Recognition of a ClpXP specificity-enhancing factor by an antibody Fv

A surface that mixes hydrophobic side chains with amides, charges and exposed backbone poses a double problem: a binder must cover the nonpolar parts while replacing the hydrogen bonds that polar groups made with water. The ClpXP protease specificity-enhancing factor from Betaproteobacteria presented such a site to an antibody Fv. All structures and outcomes here were computed rather than measured, and real binding may differ.

Target sequence: MDKKKPYLIKAIYDWCLNENTTPFLTVRLNGKSVVPIQFINEAEITLNISASATNGLSFNENDISFKARFNGIEEYLSIDYIEITAIFSKEDGDGLLFEVNTNNESSKQNSYKNSHLKVIK

Starting Fv: VH: EVQLVESGGGLVRPGRSLRLSCTVSGFTISKAAMSWVRQAPGKGLEWISFIRQSGDKVTKEYAASVKGRFTISRDDSKNIAYLQMNSLKTEDTAVYYCTRPGNFQIMHDNDQNKDVWGQGTTVTVSS VL: DIQMTQSPSSLSASVGDRVTITCRTSQDIGEELAWYQQKPGKAPKLLIFDADDLETGVPSRFSGSGSGTVFTLTISSLQPEDFAAYYCQQNFDASLTFGQGTRLEIK

The predicted pose of the binder on its target:
Amino acid sequence: MDKKKPYLIKAIYDWCLNENTTPFLTVRLNGKSVVPIQFINEAEITLNISASATNGLSFNENDISFKARFNGIEEYLSIDYIEITAIFSKEDGDGLLFEVNTNNESSKQNSYKNSHLKVIK
Amino acid sequence: EVQLVESGGGLVRPGRSLRLSCTVSGFTISKAAMSWVRQAPGKGLEWISFIRQSGDKVTKEYAASVKGRFTISRDDSKNIAYLQMNSLKTEDTAVYYCTRPGNFQIMHDNDQNKDVWGQGTTVTVSS
Amino acid sequence: DIQMTQSPSSLSASVGDRVTITCRTSQDIGEELAWYQQKPGKAPKLLIFDADDLETGVPSRFSGSGSGTVFTLTISSLQPEDFAAYYCQQNFDASLTFGQGTRLEIK
């Protein structure tokens, strides 16, 4: 994992807080993150991680951990930094993209659909 | 394509039982949250039951109006959700919708995360 | 149980009007509120989620606002296809309760 990646993600998260915008986190699931079971078969999910959408959000050494509600039920999540492919503002559509290396064929999908996002390798 | 089709509605007398089915295509029911919502003639929407997987457990919830009389279940091998309705009352008369509620923590950028409703099946409870 | 109370129960308006529908909750639900539209003989259609987020394909004349216990749905310029029933729904707890509905009728 690129050791700068957690700091870059935190910077965009903090930027969203300062601009009063909604940070979203795109995750390509490959067995390292803990998510609700209904998402285990998804190749990729994009999560609202704003303060209003999460409880106890923490940027740890290897993951971002938090609780969030899914159809009225609070669930625990752990998102491994290695599986994060983007962080961005919902309102601005601006943020950072990260290249993720994996043997999963779904990871070959183009993550650059948002053309104003800069890819970080 | 994601699709929900309800069946099993009909005319029944009070005190009897009826089982509704929701046949699912385009996704795996065992990994989804599924819900039943009903609408009495000329009335509003009433959520009545919810089933989903949470970790190793299946979680079921019921509205107070049906708790103890209705049972939600699923058959994962057939990809079908069920609503068993016992001790039916005239006030249970409604169109019954099967739904996969949208997950609002997730961006709705594809059909697998969107809110989906069936067309409904009519249950009439009359003496 | 989270009680959901909509006002008004019914409303008459003309094409081009701005309309506002209110949903009040019996407890603080943060922003965990959705708005649905239902036309006669049809299943409900999701319009707004998380109080103010537009679902894909919903026209921008629809908007939502509010947090806590009071929420509003606004249609900025009413169109002929907007005459329908409207429902709020909380998704804060697993009971997923609906408001009693608001009928929007042509004047």
């Amino acid at each position: 994992m690129d050791k700068k990646k957690p700091y870059l993600i935190k910077a965009i998260y903090d930027w969203c807080l300062n601009e009063n915008t909604t940070p979203f986190l795109t995750v390509r699931l490959n067995g390292k993150s803990v998510v609700p079971i209904q998402f285990i078969n998804e190749a990729e999910i994009t999560l609202n991680i704003s303060a209003s959408a999460t409880n106890g959000l923490s940027f740890n050494e290897n993951d971002i951990s938090f609780k969030a509600r899914f159809n009225g039920i609070e669930e625990y999540l752990s998102i491994d930094y290695i599986e994060i492919t983007a962080i961005f503002s919902k309102e601005d559509g601006d943020g950072l993209l990260f290249e993720v290396n994996t043997n999963n064929e779904s990871s070959k999908q183009n993550s650059y659909k948002n053309s104003h996002l800069k890819v970080i390798k | 394509e994601v699709q929900l089709v309800e069946s099993g509605g009909g005319l029944v007398r009070p005190g009897r039982s009826l089982r509704l089915s929701c046949t699912v295509s385009g996704f795996t029911i065992s990994k989804a949250a599924m819900s039943w919502v009903r609408q009495a003639p000329g009335k509003g929407l009433e959520w009545i039951s919810f089933i989903r997987q949470s970790g190793d457990k299946v979680t079921k919830e019921y509205a107070a109006s049906v708790k103890g009389r209705f049972t939600i279940s699923r058959d994962d091998s057939k990809n079908i959700a069920y609503l068993q309705m016992n001790s039916l009352k005239t006030e249970d008369t409604a169109v019954y919708y099967c739904t996969r509620p949208g997950n609002f923590q997730i961006m709705h950028d594809n059909d697998q995360n969107k809110d989906v409703w069936g067309q409904g099946t009519t249950v009439t409870v009359s003496s | 149980d989270i009680q959901m109370t909509q006002s008004p129960s019914s409303l008459s308006a003309s094409v081009g009007d701005r309309v506002t529908i209110t949903c009040r909750t019996s407890q603080d639900i943060g922003e965990e509120l959705a708005w649905y539209q239902q036309k006669p003989g049809k299943a409900p259609k999701l319009l707004i989620f998380d109080a103010d987020d537009l679902e894909t394909g919903v026209p921008s004349r629809f908007s939502g606002s509010g947090s806590g216990t009071v929420f509003t749905l606004t249609i900025s310029s009413l169109q002929p296809e907007d005459f329908a029933a409207y429902y709020c729904q909380q998704n804060f707890d697993a009971s997923l309760t609906f408001g009693q509905g608001t009928r929007l009728e042509i004047k």

Binder residues are marked VH or VL, and numbering is sequential along each chain. In the starting model, CDR-H3 paired its backbone with target T46 and N48 and set VH I106 and VH M107 against largely hydrophobic side chains. CDR-H2 met target I73 and E75, while CDR-L3 lay beside target R69 and G72. This design was the first reference, meaning the best design so far, on which each trial was built.

The first trial was VL F92L, in CDR-L3. Following this swap, the target was predicted to be bound about as well as by the reference. Leucine kept both the backbone hydrogen bond to target R69 and the packing against it, suggesting that neither required an aromatic ring. The neighbouring backbone bond from VL N91 to target G72 disappeared without evident cost. Phenylalanine was retained.

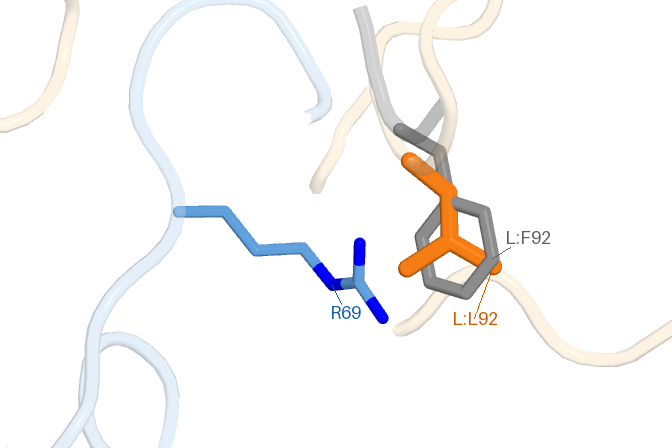
VL F92L beside target R69, with the old side chain gray, the new one orange and the target blue. Throughout, dashed lines are the polar contacts of just the one model drawn; only those that persist from model to model count as bonds in the text.

If VH G55N were made in CDR-H2, the model indicated, binding would probably be unaffected. Glycine had no lasting contact, and asparagine only grazed target I37. Nearby, VH Q53 left target I37 to hydrogen-bond with Q38, while some packing was lost elsewhere. The exchange appeared roughly even, and the swap was not kept.

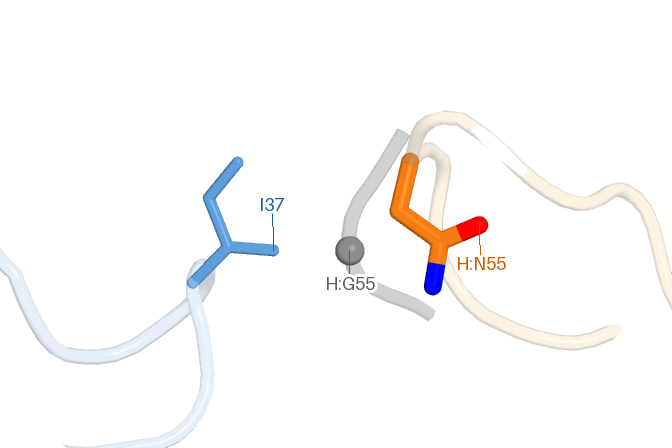
VH G55N near target I37, with the old binder laid onto the new pose.

With VH P101L in place in CDR-H3, predicted binding was about the same as for the reference. Leucine rested against target N71, which proline had scarcely reached, but VH F50 lost its packing on that same residue. One contact seemed to have replaced another, and the reference stood.

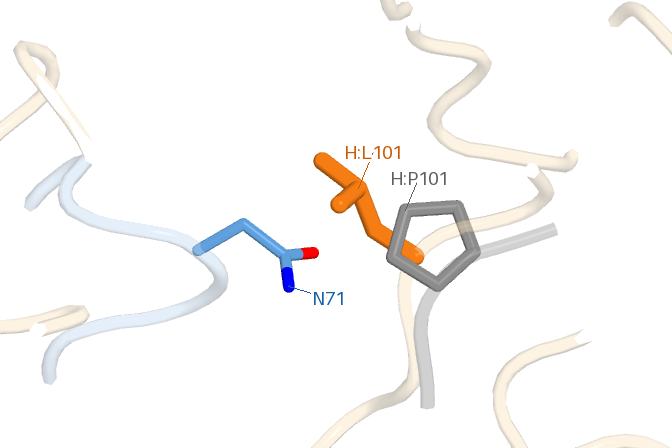
VH P101L beside target N71.

Following VH N103R/VL E32R, in CDR-H3 and CDR-L1, the target was expected to be bound far worse than by the reference. VH N103 had lain against target F39 and F70, and VL E32 had brushed target R69. The variant could not be placed reliably, so its contacts were unknown. A long cation might have crowded the phenylalanines, or the VL arginine might have repelled R69, but neither swap was tested alone.

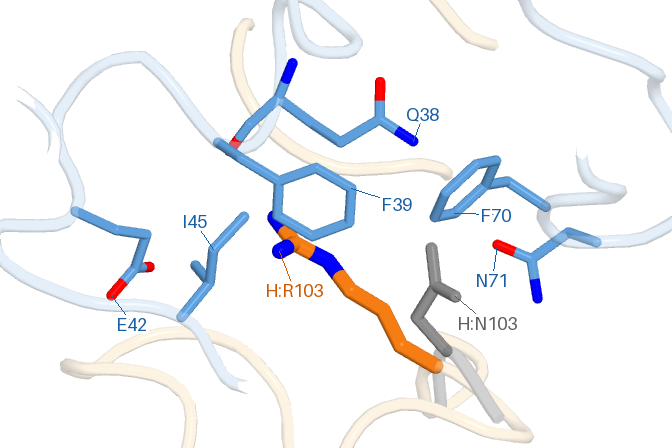
VH N103R laid onto the earlier design's pose, near target F39, E42, F70 and N71.

If VH R52N/VH N103F were made, modelled binding would probably be compromised. VH R52, in CDR-H2, had hydrogen-bonded to target Q38, lain along I73 and formed a salt bridge with E75. Asparagine lacked the charge and reach to do likewise. Since no dependable arrangement emerged, whether phenylalanine at VH 103 suited its aromatic neighbours remained open.

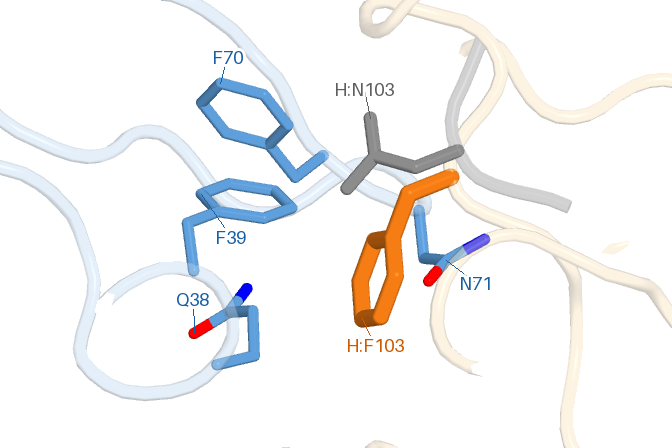
VH N103F with target Q38, F39, F70 and N71.

With VH K31R in place in CDR-H1, computed binding was stronger than for the reference, and this design replaced it. Lysine had packed against target I37, whereas arginine only skimmed I37 and Q38. The swap preserved the charge and offered more hydrogen-bond donors, but the contacts did not explain the gain.

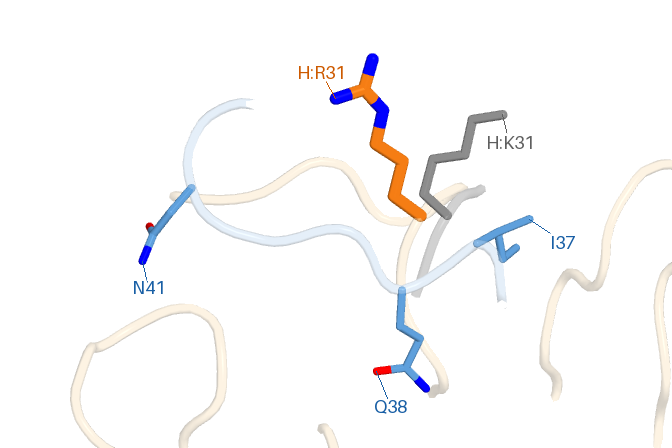
VH K31R near target I37, Q38 and N41.

Following VH N110P in CDR-H3, the target was predicted to be bound worse than by the new reference. A marginal contact with target N41 vanished, although VH H108 gained packing against target I45. Such small changes hardly accounted for the loss. Proline, with its constrained backbone and missing amide hydrogen, may have disfavoured the loop's bound shape.

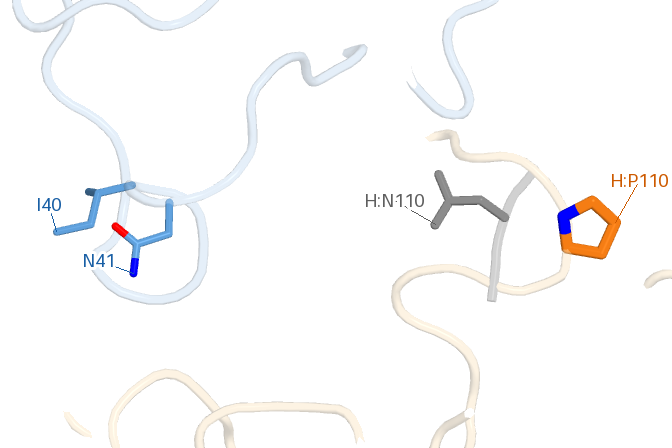
VH N110P near target I40 and N41.

Were VH R52I/VH N113G made, binding would probably suffer, according to the model. In this reference, VH R52 hydrogen-bonded to the backbone of target F70, covered I73 and paired with E75. Isoleucine made only glancing contacts, and VH T59 also lost its hold on target I73. The missing polar interactions were a plausible cause. VH 113 had no persistent contact before or after, although glycine there might have loosened CDR-H3.

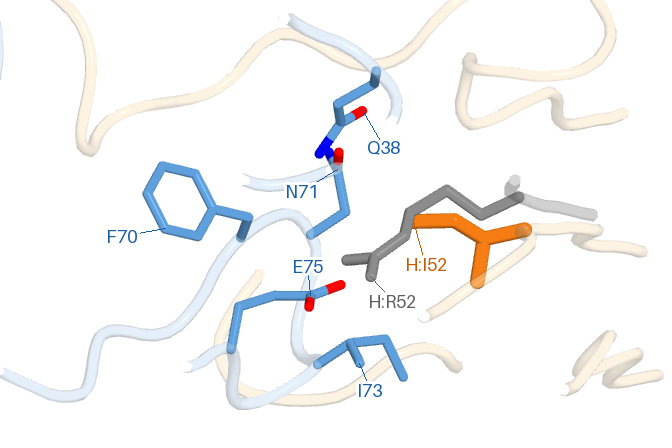
VH R52I among target Q38, F70, N71, I73 and E75.

With VL E32P in place, expected binding roughly matched that of the reference, which was retained. Glutamate had packed against target R69, and proline gave up that contact. Meanwhile VL D52 gained a salt bridge to target K90. Either this compensated, or the glutamate had contributed little.

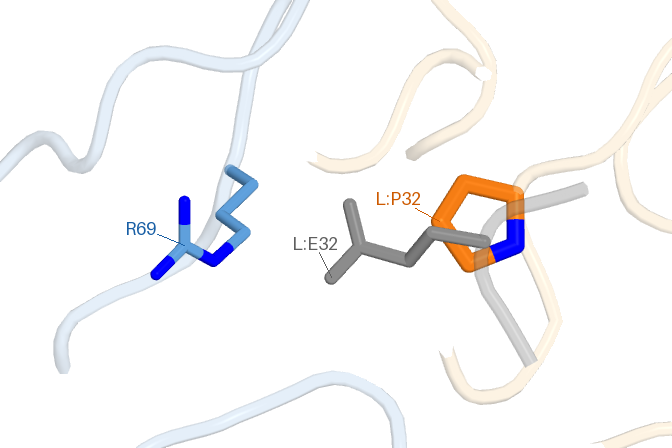
VL E32P near target R69.

Following VH S54G in CDR-H2, the target was computed to be bound far worse than by the reference. Serine had hydrogen-bonded to target E75, the carboxylate also held by VH R52, and the variant yielded no trustworthy complex. Glycine both removed the hydroxyl and freed the backbone, so the cause could have been the lost bond, a less ordered loop, or both.

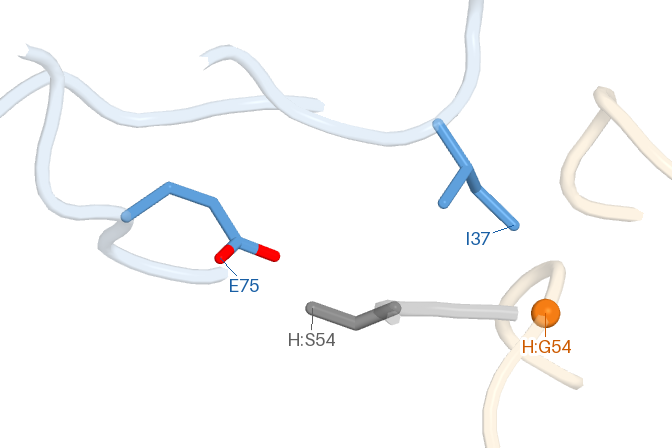
VH S54G laid onto the earlier design's pose, near target I37 and E75.

If VL D50E/VL F92G were made, predicted binding would probably be impaired. In CDR-L2, the longer acid merely traded a faint contact with target N48 for faint ones with S52 and A53. Glycine at VL 92 lost the packing and backbone hydrogen bond to target R69. Leucine had preserved both, which suggested that this position needed some bulk, although the paired swaps prevented a firm assignment.

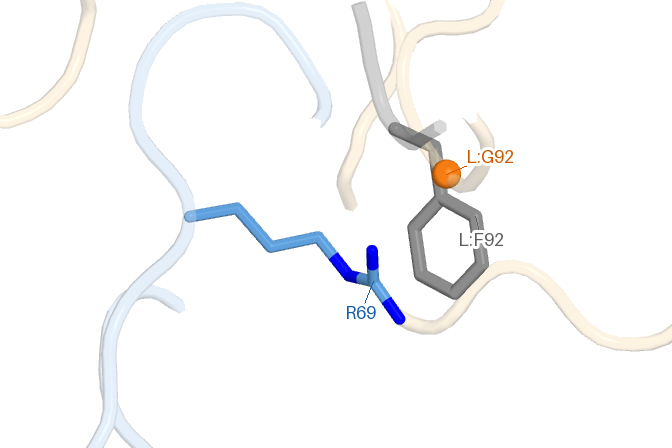
VL F92G beside target R69.

With VL L96H in place in CDR-L3, modelled binding was far stronger than for the reference. Leucine had made no sustained contact, whereas histidine packed against target N71 and hydrogen-bonded to its backbone. The imidazole probably suited this loop because it could both cover surface and satisfy a polar backbone group, which a hydrocarbon could not do. The swap joined VH K31R in the reference.

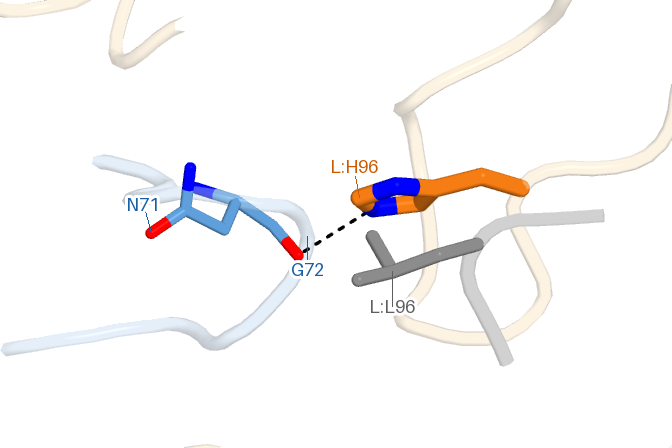
VL L96H beside target N71 and G72.

Following VL E32Y/VL N91Y, the target was predicted to be bound better than by the reference, and both swaps were carried forward. VL E32 had by now only grazed target S52, while tyrosine lay against R69, a plausible benefit given how well aromatic rings accommodate arginine. VL Y91 made the same backbone bond to target G72 as asparagine had. The visible change was thus at VL 32, but neither tyrosine was tested alone.

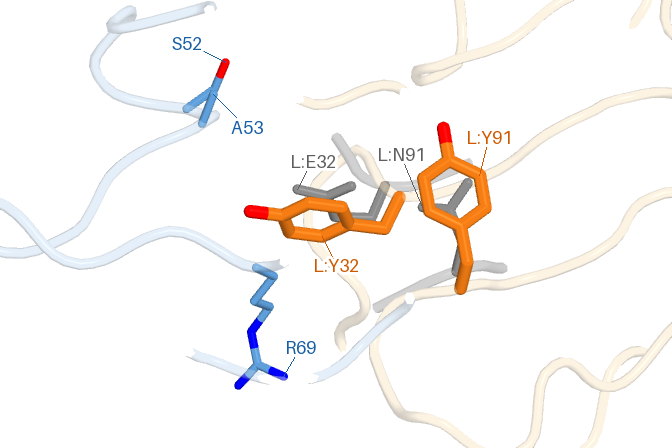
VL E32Y/VL N91Y with target S52, A53 and R69.

If VH D109R were made in CDR-H3, computed binding would probably be weakened. Neither residue engaged the target consistently, and the variant even regained the bond from VH S54 to target E75, which the reference lacked. The contacts therefore left the result unexplained, though charge reversal might have disturbed the loop. Aspartate stayed.

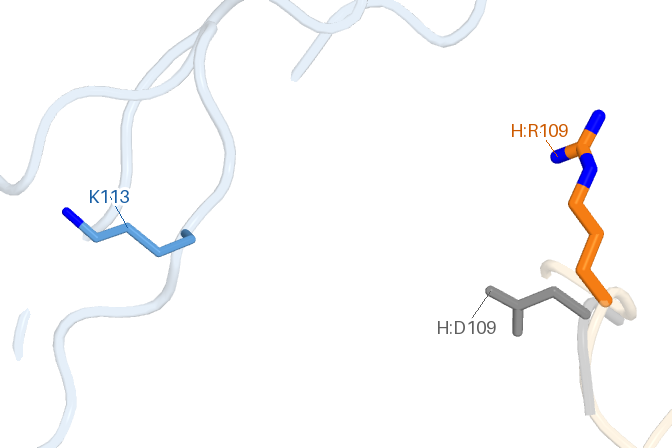
VH D109R with target K113.

The best design carried VH K31R/VL E32Y/VL N91Y/VL L96H. Its interface was modelled with confidence, and it was predicted to bind far better than the starting Fv.

Final Fv: VH: EVQLVESGGGLVRPGRSLRLSCTVSGFTISRAAMSWVRQAPGKGLEWISFIRQSGDKVTKEYAASVKGRFTISRDDSKNIAYLQMNSLKTEDTAVYYCTRPGNFQIMHDNDQNKDVWGQGTTVTVSS VL: DIQMTQSPSSLSASVGDRVTITCRTSQDIGEYLAWYQQKPGKAPKLLIFDADDLETGVPSRFSGSGSGTVFTLTISSLQPEDFAAYYCQQYFDASHTFGQGTRLEIK

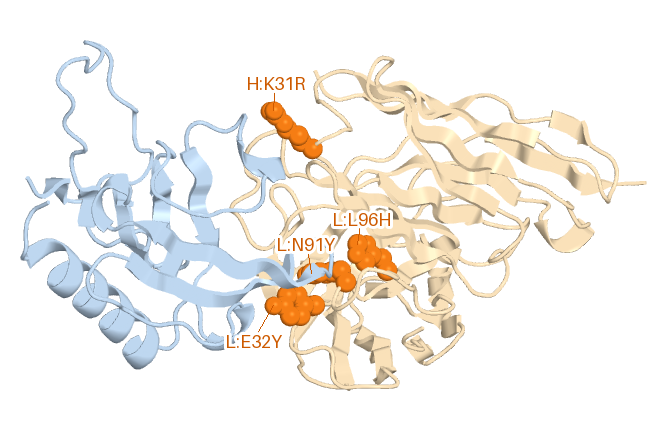
The final complex, with the target pale blue, the binder pale orange and side chains that differ from the start as orange spheres.

The predictions favoured a binder that combined backbone pairing with close packing. VH Q105 and VH M107 bonded to the backbone of target N48 and T46, while VH I106 and VH M107 covered hydrophobic surface, although these positions were never varied. Around target R69 to G72, the preferred choices were histidine at VL 96, which gave the clearest single gain, tyrosines together at VL 32 and 91, and a bulky hydrophobic residue at VL 92. Arginine was favoured at VH 31, where it finally lay against target Q38, I40 and N41, as was keeping VH R52 and VH S54 near target E75. The predictions argued against glycine at VH 54, proline at VH 110 and arginine at VH 109. Less certainly, because those swaps came in pairs, they also argued against replacing VH R52, enlarging VH N103, placing a cation at VL 32 or removing the side chain at VL 92.